Antibody Fv variants against an archaeal ThiS family protein

The starting design is a 230-residue antibody Fv modelled against a ThiS family protein from Archaea. Every structure and binding outcome described here is computed, not measured.

Target sequence: MVNVFIEKENKKANVNARTAMEAMQKLSINPETVLIVKNNELVLAEESLNEGDEIKFLSVISGG

Starting design: VH: QVQLVQSGAEVKKPGASVKVSCKASGYSFDYNPIHWVRQAPGQGLEWMGWITPYLGLTNYAQKVQGRVTMTADTSTSTAYMDLRSLRSDDTAVYYCARDTPILGLDVWGQGTTVTVSS VL: DIVMTQTPLSLSVTPGQPASISCKSSQSVPPDYPFGSLYWYLQKPGQPPQLLIYEVSNRFSGVPDRFSGSGSGTDFTLKISRVEAEDVGIYYCMQRDVETVTFGQGTKVEIK

Co-folded model of the target and the binder:
């Protein structure tokens, strides 16, 4: 289980995911709209996740 | 407007397979899971599983595990549910539904009737 | 596995009278998680289910205010303050998390 915070929604979730991309897919998060922070470190969508990791999906301001 | 449009009714014999399609329009298909839910005549709703269209991740209900395959084609915005080794108790209306973070299953397809008879 | 138990399974209501449907979950439903919440659906005759209530108590767009949801933990309730003819159908509660979805058995509401 990975602990997830979704800034846009101000919501938490627990998810089984091996990568940040898998977590986003399960949570209906468009990867182009967020920055991904794993244990206080900015990471890419392909980042491997471990049991008990803390992941934050922080909204980005897009050009629109 | 967001729509899910399903393929037409099917009549099958026991032991056959059925593949139901669910075409999405009006939203970005890739990043919302699609759920499949069935309803036998006179019965309640039974969740069958979901698929994440972009990565193709799936989770199937235990009752259908091993007999179901869910797929998605992002180029056509279409999800598919393939149920194999059909039995008479698979006779049901099969629905697809879009998953969203807050509203849950907010948009449903019109349903596809599958009749399994000898 | 989470089990959702609805009571009653059938309701016959005089128009204009209130109705109340109970949904009990086998596990606590945390209010803070988007995928650990409780939903209510109405399935009118011959139609797919339609969303009524999301996240325990929020009415979906276009749902009349005679519908209200409440509850916490394992006990949840849908109330219709004055039942109308258009409210006939089968009501389902649904709980989901990230991995699975569970529906209650359904409550058939009819006008008498």
């Amino acid at each position: 289980m990975v602990n997830v915070f979704i800034e846009k929604e101000n919501k938490k979730a627990n998810v089984n995911a091996r990568t940040a991309m898998e977590a986003m897919q399960k949570l209906s998060i468009n990867p182009e709209t967020v920055l991904i922070v794993k244990n206080n470190e900015l990471v890419l969508a392909e980042e491997s996740l471990n049991e008990g990791d803390e992941i934050k999906f922080l909204s980005v301001i897009s050009g629109g | 407007q967001v729509q899910l449009v399903q393929s037409g009714a099917e009549v099958k014999k026991p032991g056959a397979s059925v593949k139901v399609s669910c075409k999405a329009s009006g939203y970005s298909f890739d990043y919302n899971p699609i759920h499949w839910v069935r309803q036998a005549p006179g019965q309640g709703l039974e969740w069958m599983g979901w698929i994440t269209p972009y990565l193709g991740l799936t989770n199937y209900a235990q009752k259908v595990q091993g007999r179901v395959t869910m797929t998605a084609d992002t180029s056509t915005s279409t999800a598919y549910m393939d149920l194999r080794s059909l039995r008479s108790d698979d006779t049901a209306v099969y629905y697809c539904a879009r998953d969203t973070p807050i509203l849950g299953l907010d948009v449903w397809g019109q349903g596809t009737t599958v009749t399994v008879s000898s | 596995d989470i089990v959702m138990t609805q009571t009653p399974l059938s309701l016959s209501v005089t128009p204009g009278q209130p109705a109340s449907i109970s949904c009990k979950s086998s596990q606590s439903v945390p209010p803070d998680y988007p995928f650990g919440s409780l939903y209510w659906y109405l399935q009118k005759p011959g139609q797919p289910p339609q969303l009524l209530i999301y996240e325990v108590s929020n009415r979906f767009s276009g749902v009349p205010d005679r519908f209200s949801g409440s509850g916490s933990g394992t006990d949840f309730t849908l109330k219709i303050s004055r039942v109308e003819a258009e409210d006939v159908g089968i009501y389902y509660c649904m709980q989901r998390d990230v991995e699975t979805v569970t529906f209650g058995q359904g409550t058939k509401v009819e006008i008498k």

Numbering is sequential along each chain. Binder residues carry VH or VL, and unprefixed residues belong to the target. VH mainly covers helical M21, E22, Q25 and K26 and the stretch from S28 to P31, while CDR-H3 also reaches E9. VL lies along the strand from K11 to V15 and supplies salt bridges from VL E55 to K11 and VL E99 to K26. Each candidate is compared with the parent sequence, the best design so far.

The VL P31A + VL E99Y variant's predicted engagement with the target fades sharply. VL P31 has no stable contact to lose, whereas tyrosine removes the charge that pairs with K26. That loss is a plausible cause, but the candidate cannot be placed reliably.

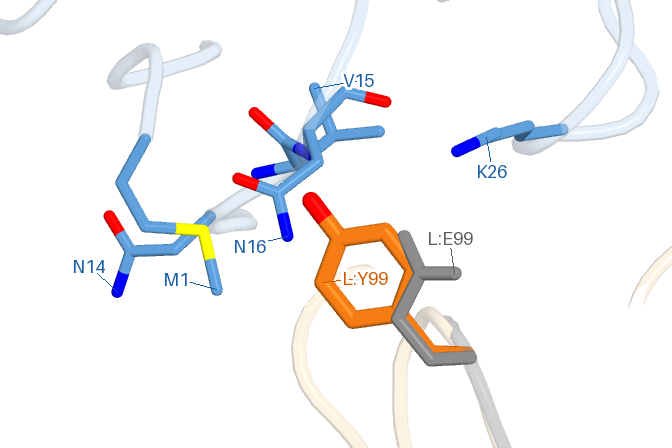
VL E99Y is laid onto the parent pose near M1, N14, V15, N16 and K26, with the old side chain gray, the new one orange and target residues blue. These views use one predicted model apiece and draw its polar contacts as dashes; the text counts only contacts that most of the models share.

Per the model, VH T52N + VL E99H probably impairs recognition severely. VH T52 normally rests against Q25, and histidine cannot offer K26 a negative charge. No dependable pose emerges to separate the effects.

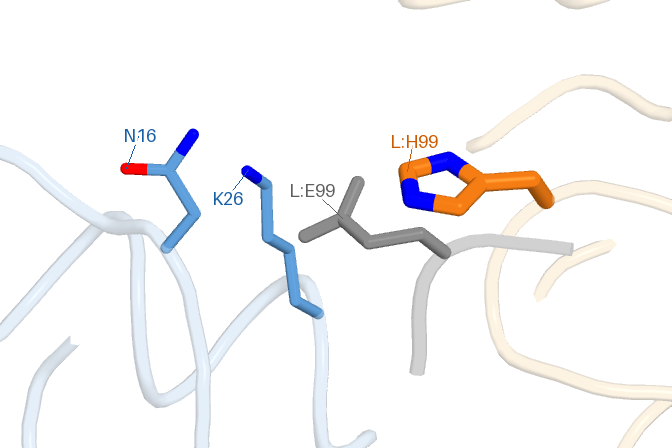
VL E99H is shown with N16 and K26.

VH Y31W + VH D99N strongly favors predicted binding, and this candidate becomes the parent sequence. Tryptophan keeps the packing on N30 and P31. Where aspartate only grazes S28, the neutral amide VH N99 makes side-chain and backbone hydrogen bonds, which may anchor this target loop. VH D30 gains a backbone hydrogen bond to Q25 as VH Y54 stops packing there.

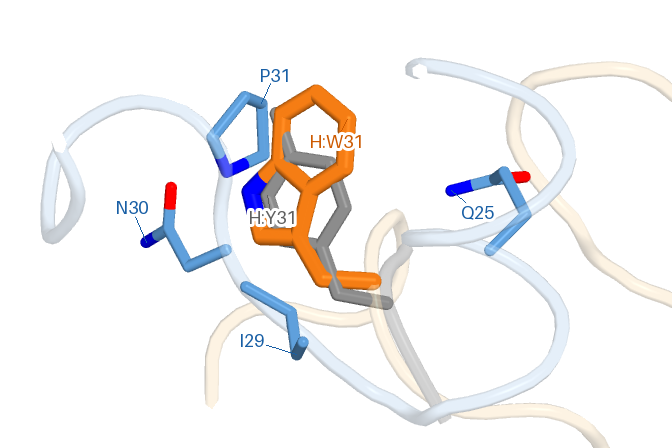
VH Y31W is shown with Q25, I29, N30 and P31.

With VH W31Y + VL P30K swapped in, the Fv is predicted to end up a much weaker binder. Tyrosine still covers N30 and P31, and neither residue at VL 30 holds a lasting contact, so the contacts do not explain the drop.

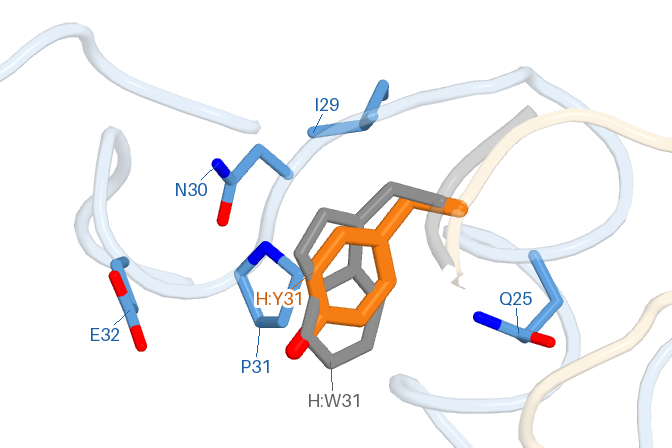
VH W31Y is shown with Q25 and I29 through E32.

Modelled binding strength for VH W31Y + VL D32G seems far lower than for the parent sequence. The changes shrink the ring facing N30 and P31 and remove a side chain that skims K12. The resulting pose is too uncertain to interpret.

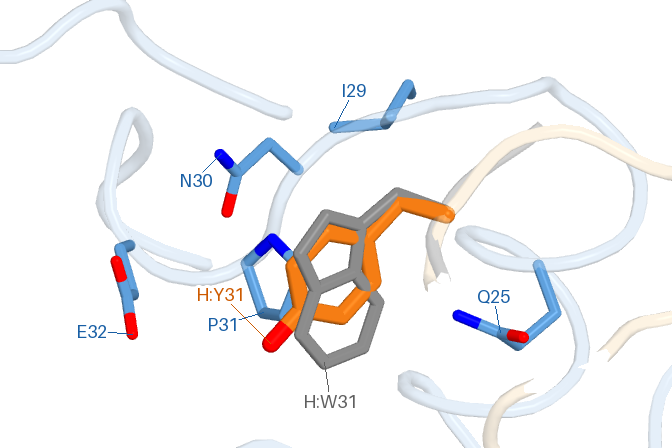
VH W31Y appears beside Q25 and I29 through E32.

Relative to the parent sequence, VH L57E + VL D32Q greatly lowers predicted affinity. VH L57 packs against E22, and glutamate there puts two negative charges together, which may outweigh its new salt bridge to R18. VL Q32 trades a marginal contact with K12 for one with N14.

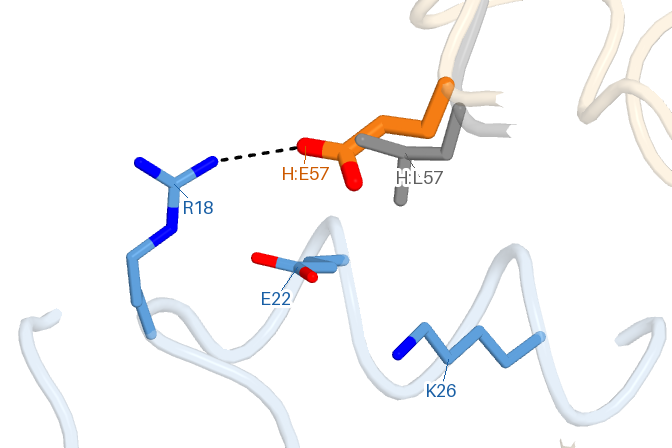
VH L57E is shown with R18, E22 and K26.

The VH W31Y + VL D32N variant's computed engagement falls steeply. Tyrosine retains N30 and P31, and VL N32 settles against K11, but VH D30 loses its bond to Q25. The repeated declines with VH W31Y suggest that this parent sequence prefers tryptophan, although no candidate isolates the change.

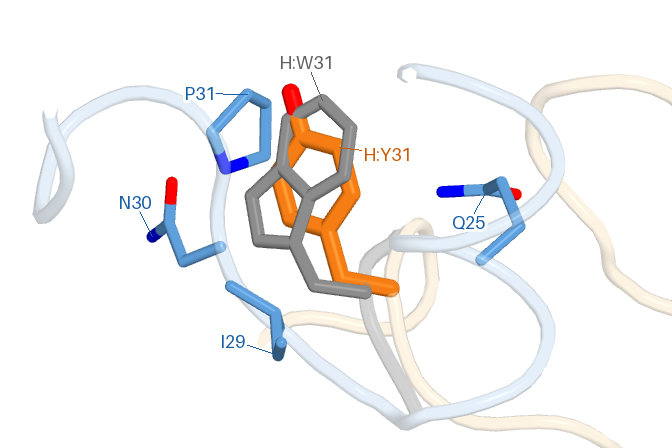
VH W31Y is shown with Q25, I29, N30 and P31.

Per the model, VH P33A + VH P101L probably enhances recognition, and both changes are carried forward. VH A33 replaces packing on S28 with a backbone hydrogen bond, plausibly because alanine has the amide hydrogen that proline lacks. VH 101 shifts from S28 to I6, a suitably hydrophobic partner for leucine. Backbone hydrogen bonds also appear from VL P31 to K11 and VL D32 to K12, and VH L57 reaches K26.

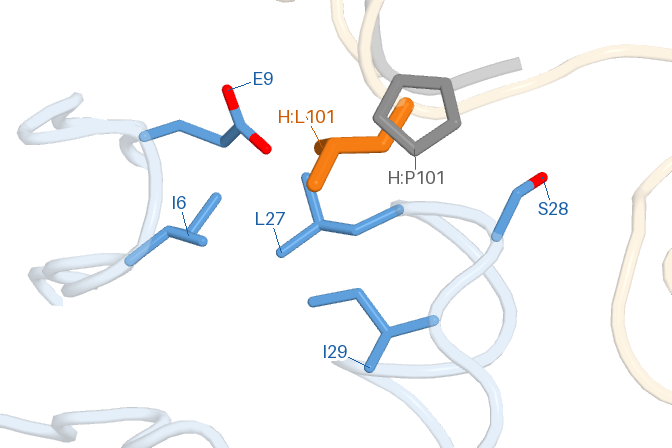
VH P101L is shown with I6, E9, L27, S28 and I29.

VH A33N + VH I102H disfavors predicted binding. Asparagine adds a hydrogen bond to the K26 backbone, and histidine adds one to E9, where isoleucine only packs. However, VH L57 leaves K26 and VL P31 releases K11. The added bonds may not repay these losses and the cost of burying polar groups.

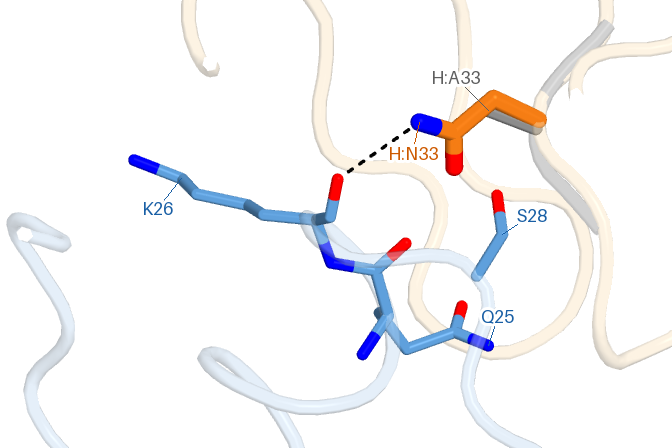
VH A33N is shown with Q25, K26 and S28.

Swapping in VH W31Y + VH T52Q gives a weaker binder in the model. Tyrosine misses M21, which VH W31 now reaches. Glutamine keeps threonine's contacts with Q25 and also bonds to its backbone, but VH D30 and VH Y54 lose their bonds to Q25, and VH A33 its bond to S28. The longer side chain may disturb this network.

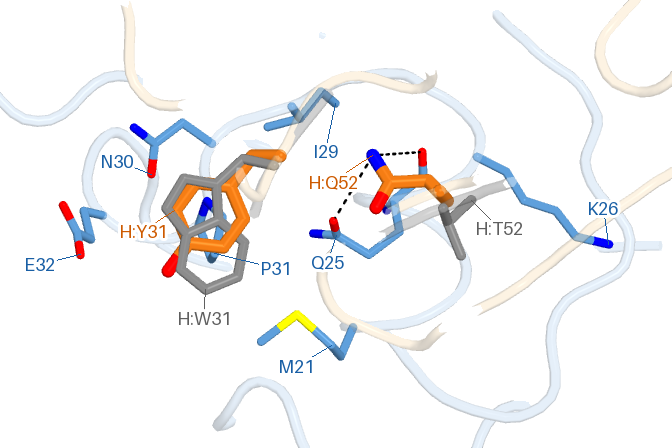
VH W31Y + VH T52Q is shown with M21, Q25, K26 and I29 through E32.

Predicted binding strength for VH L57Y + VL E99W seems far below that of the parent sequence. Bulky rings replace the leucine lying on E22 and K26 and the glutamate paired with K26. No reliable pose results, although losing the salt bridge is again a plausible cause.

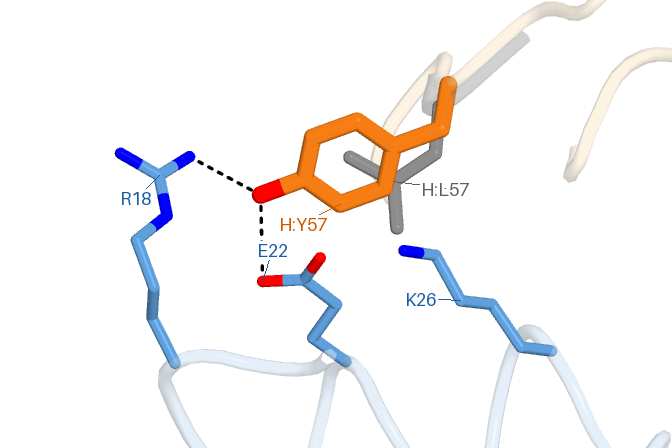
VH L57Y is shown with R18, E22 and K26.

Against the parent sequence, VH W31H + VL F35D lowers expected affinity. Histidine keeps N30 and P31 but loses M21, and VL 35 moves from L27 to A13. CDR-L1 contacts rearrange, and a new salt bridge from VL D32 to K11 apparently cannot offset the lost hydrophobic packing.

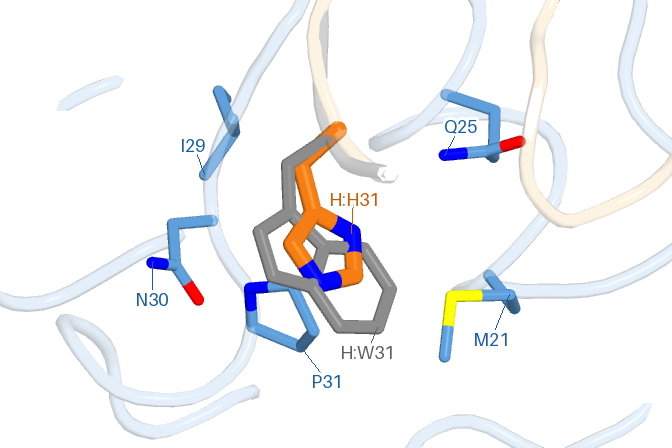
VH W31H is shown with M21, Q25 and I29 through P31.

The VH Y54G + VL V98L variant's modelled engagement weakens greatly. Glycine preserves the backbone bond to Q25 but has no side chain to cover M21. VL 98 keeps V15 while exchanging K26 for L27, and VH W50 also leaves K26, suggesting a looser hold on the helix.

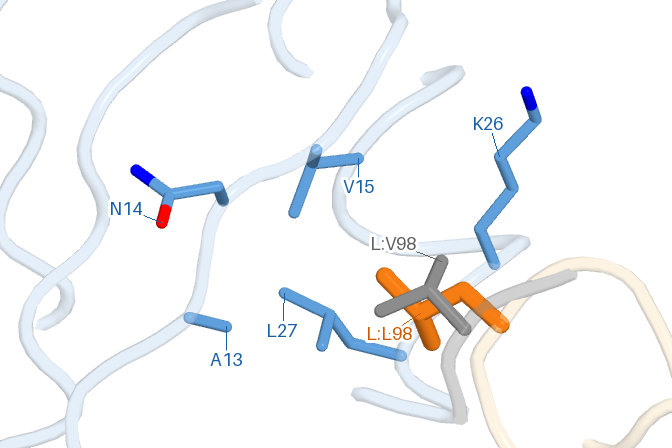
VL V98L is shown with A13, N14, V15, K26 and L27.

Per the model, VH W31S + VH L101S probably impairs recognition severely. VH S31 retains only N30, and VH S101 gives up I6 for a hydrogen bond to E9. Small polar side chains appear to be poor substitutes at these nonpolar patches.

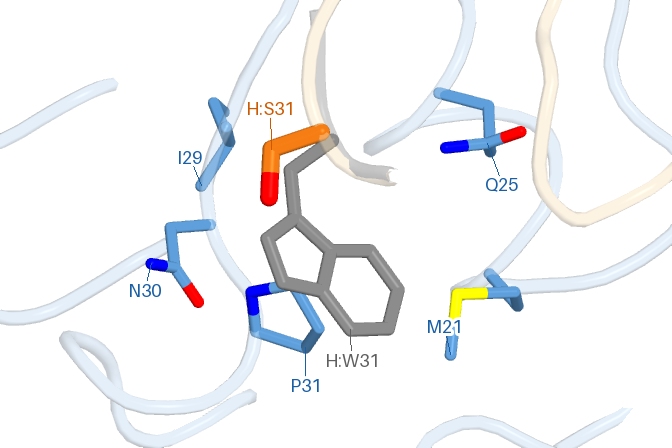
VH W31S is shown with M21, Q25 and I29 through P31.

VH W31S + VL E99D strongly disfavors computed binding. Serine again forfeits M21 and P31. Aspartate keeps the negative charge but, being one methylene shorter, scarcely reaches K26, so the salt bridge seems to need length as well.

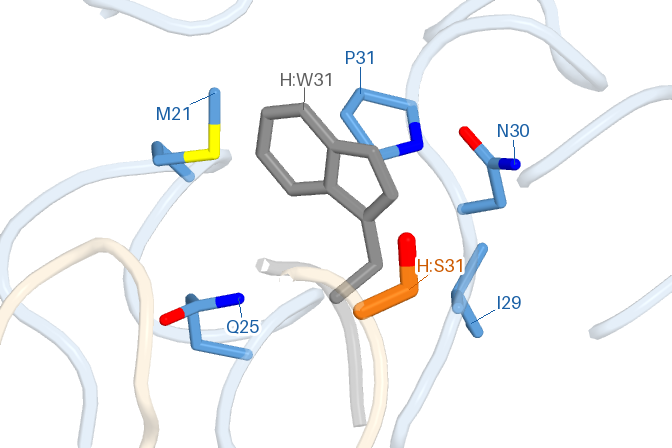
VH W31S appears beside M21, Q25 and I29 through P31.

With VH W31S + VH N99E, the Fv ends up a much weaker predicted binder. Serine merely brushes S28, I29 and N30 in place of tryptophan's packing. VH E99 and VH A33 both lack the earlier hydrogen bonds to S28, probably leaving that loop poorly held.

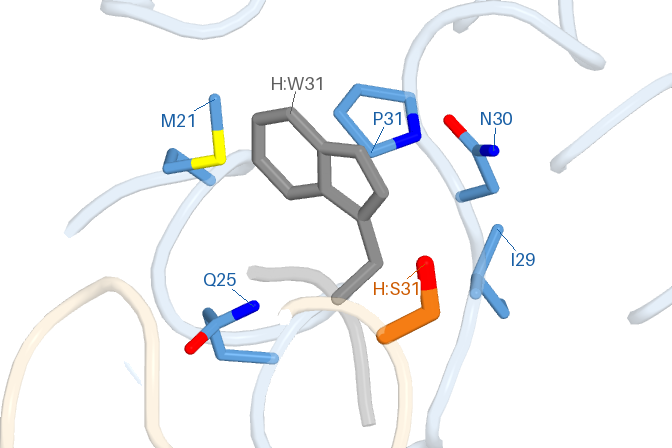
VH W31S is drawn with M21, Q25 and I29 through P31.

Modelled binding strength for VH W31Y + VL D32G seems higher than for the parent sequence, which this candidate replaces. Tyrosine keeps N30 and P31 but not M21, and glycine retains the bond to K12, which involves only backbone atoms. VH I102 gains K11, while VL P31 loses K11 and VL V98 loses V15. These contacts do not clearly explain the gain. The same pair fares far worse before VH P33A + VH P101L is present, so its effect depends on the surrounding sequence.

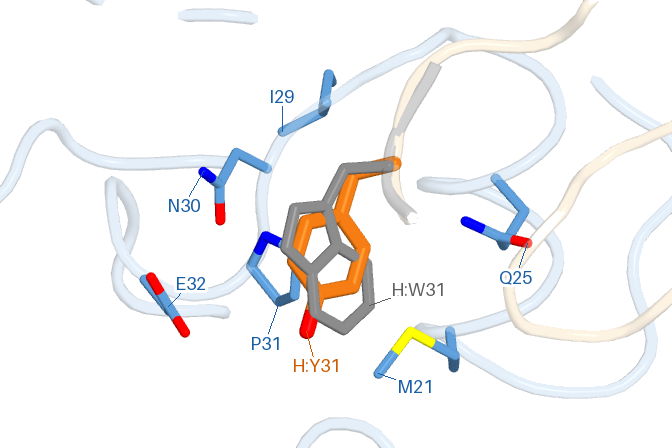
VH W31Y is shown with M21, Q25 and I29 through E32.

With the parent sequence as the baseline, VH D30Q + VH N99S sharply lowers predicted affinity. Glutamine keeps the backbone bond to Q25, while VH 99 now holds S28 only through a backbone bond. VH A33 loses its bond to S28, and VL G32 and VL Y33 release K12. New packing on Q25, A13 and N14 apparently does not compensate.

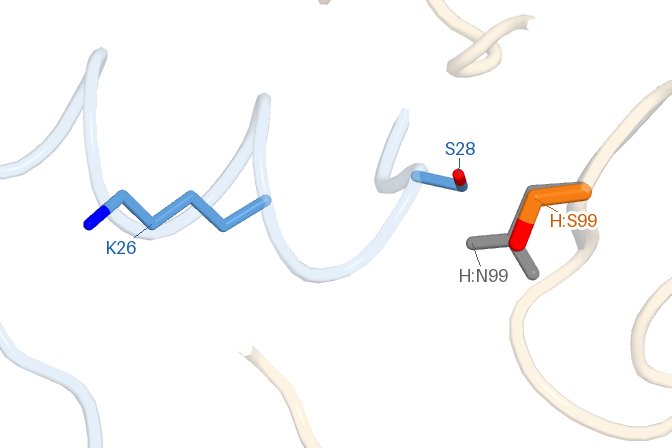
VH N99S is shown with K26 and S28.

The best design overall carries VH P33A + VH D99N + VH P101L + VL D32G, with VH 31 back at tyrosine. It ranks far above the start in predicted binding, and its interface is modelled with confidence.

Final design: VH: QVQLVQSGAEVKKPGASVKVSCKASGYSFDYNAIHWVRQAPGQGLEWMGWITPYLGLTNYAQKVQGRVTMTADTSTSTAYMDLRSLRSDDTAVYYCARNTLILGLDVWGQGTTVTVSS VL: DIVMTQTPLSLSVTPGQPASISCKSSQSVPPGYPFGSLYWYLQKPGQPPQLLIYEVSNRFSGVPDRFSGSGSGTDFTLKISRVEAEDVGIYYCMQRDVETVTFGQGTKVEIK

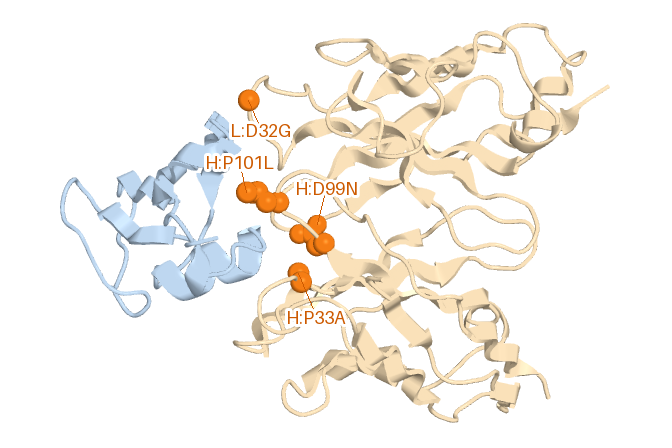
The final complex shows the target in pale blue, the binder in pale orange and side chains that differ from the start as orange spheres.

Because all changes come in pairs, preferences at single positions remain inferences. Along the target's helix, the predictions favor glutamate at VL 99 to reach K26, with VH W50, VH L57 and VL V98 packed around that lysine. They also favor compact VH T52 at Q25 and hydrophobic cover from VH Y54 and VH L55 over M21 and from VL F35 over L27. At S28 they favor hydrogen bonds from VH A33 and VH N99. Nonpolar VH L101 and VH I102 suit the patch at I6, E9 and K11, and VH 31 takes tyrosine or tryptophan, depending on context, against N30 and P31. The strand is held by the VL G32 backbone, packing from VL Y33 and VL P34, and the VL E55 salt bridge. The predictions disfavor shortening or neutralizing VL E99, placing an acid beside E22 or S28, and trading hydrophobic packing for small or polar side chains, even when these add a hydrogen bond.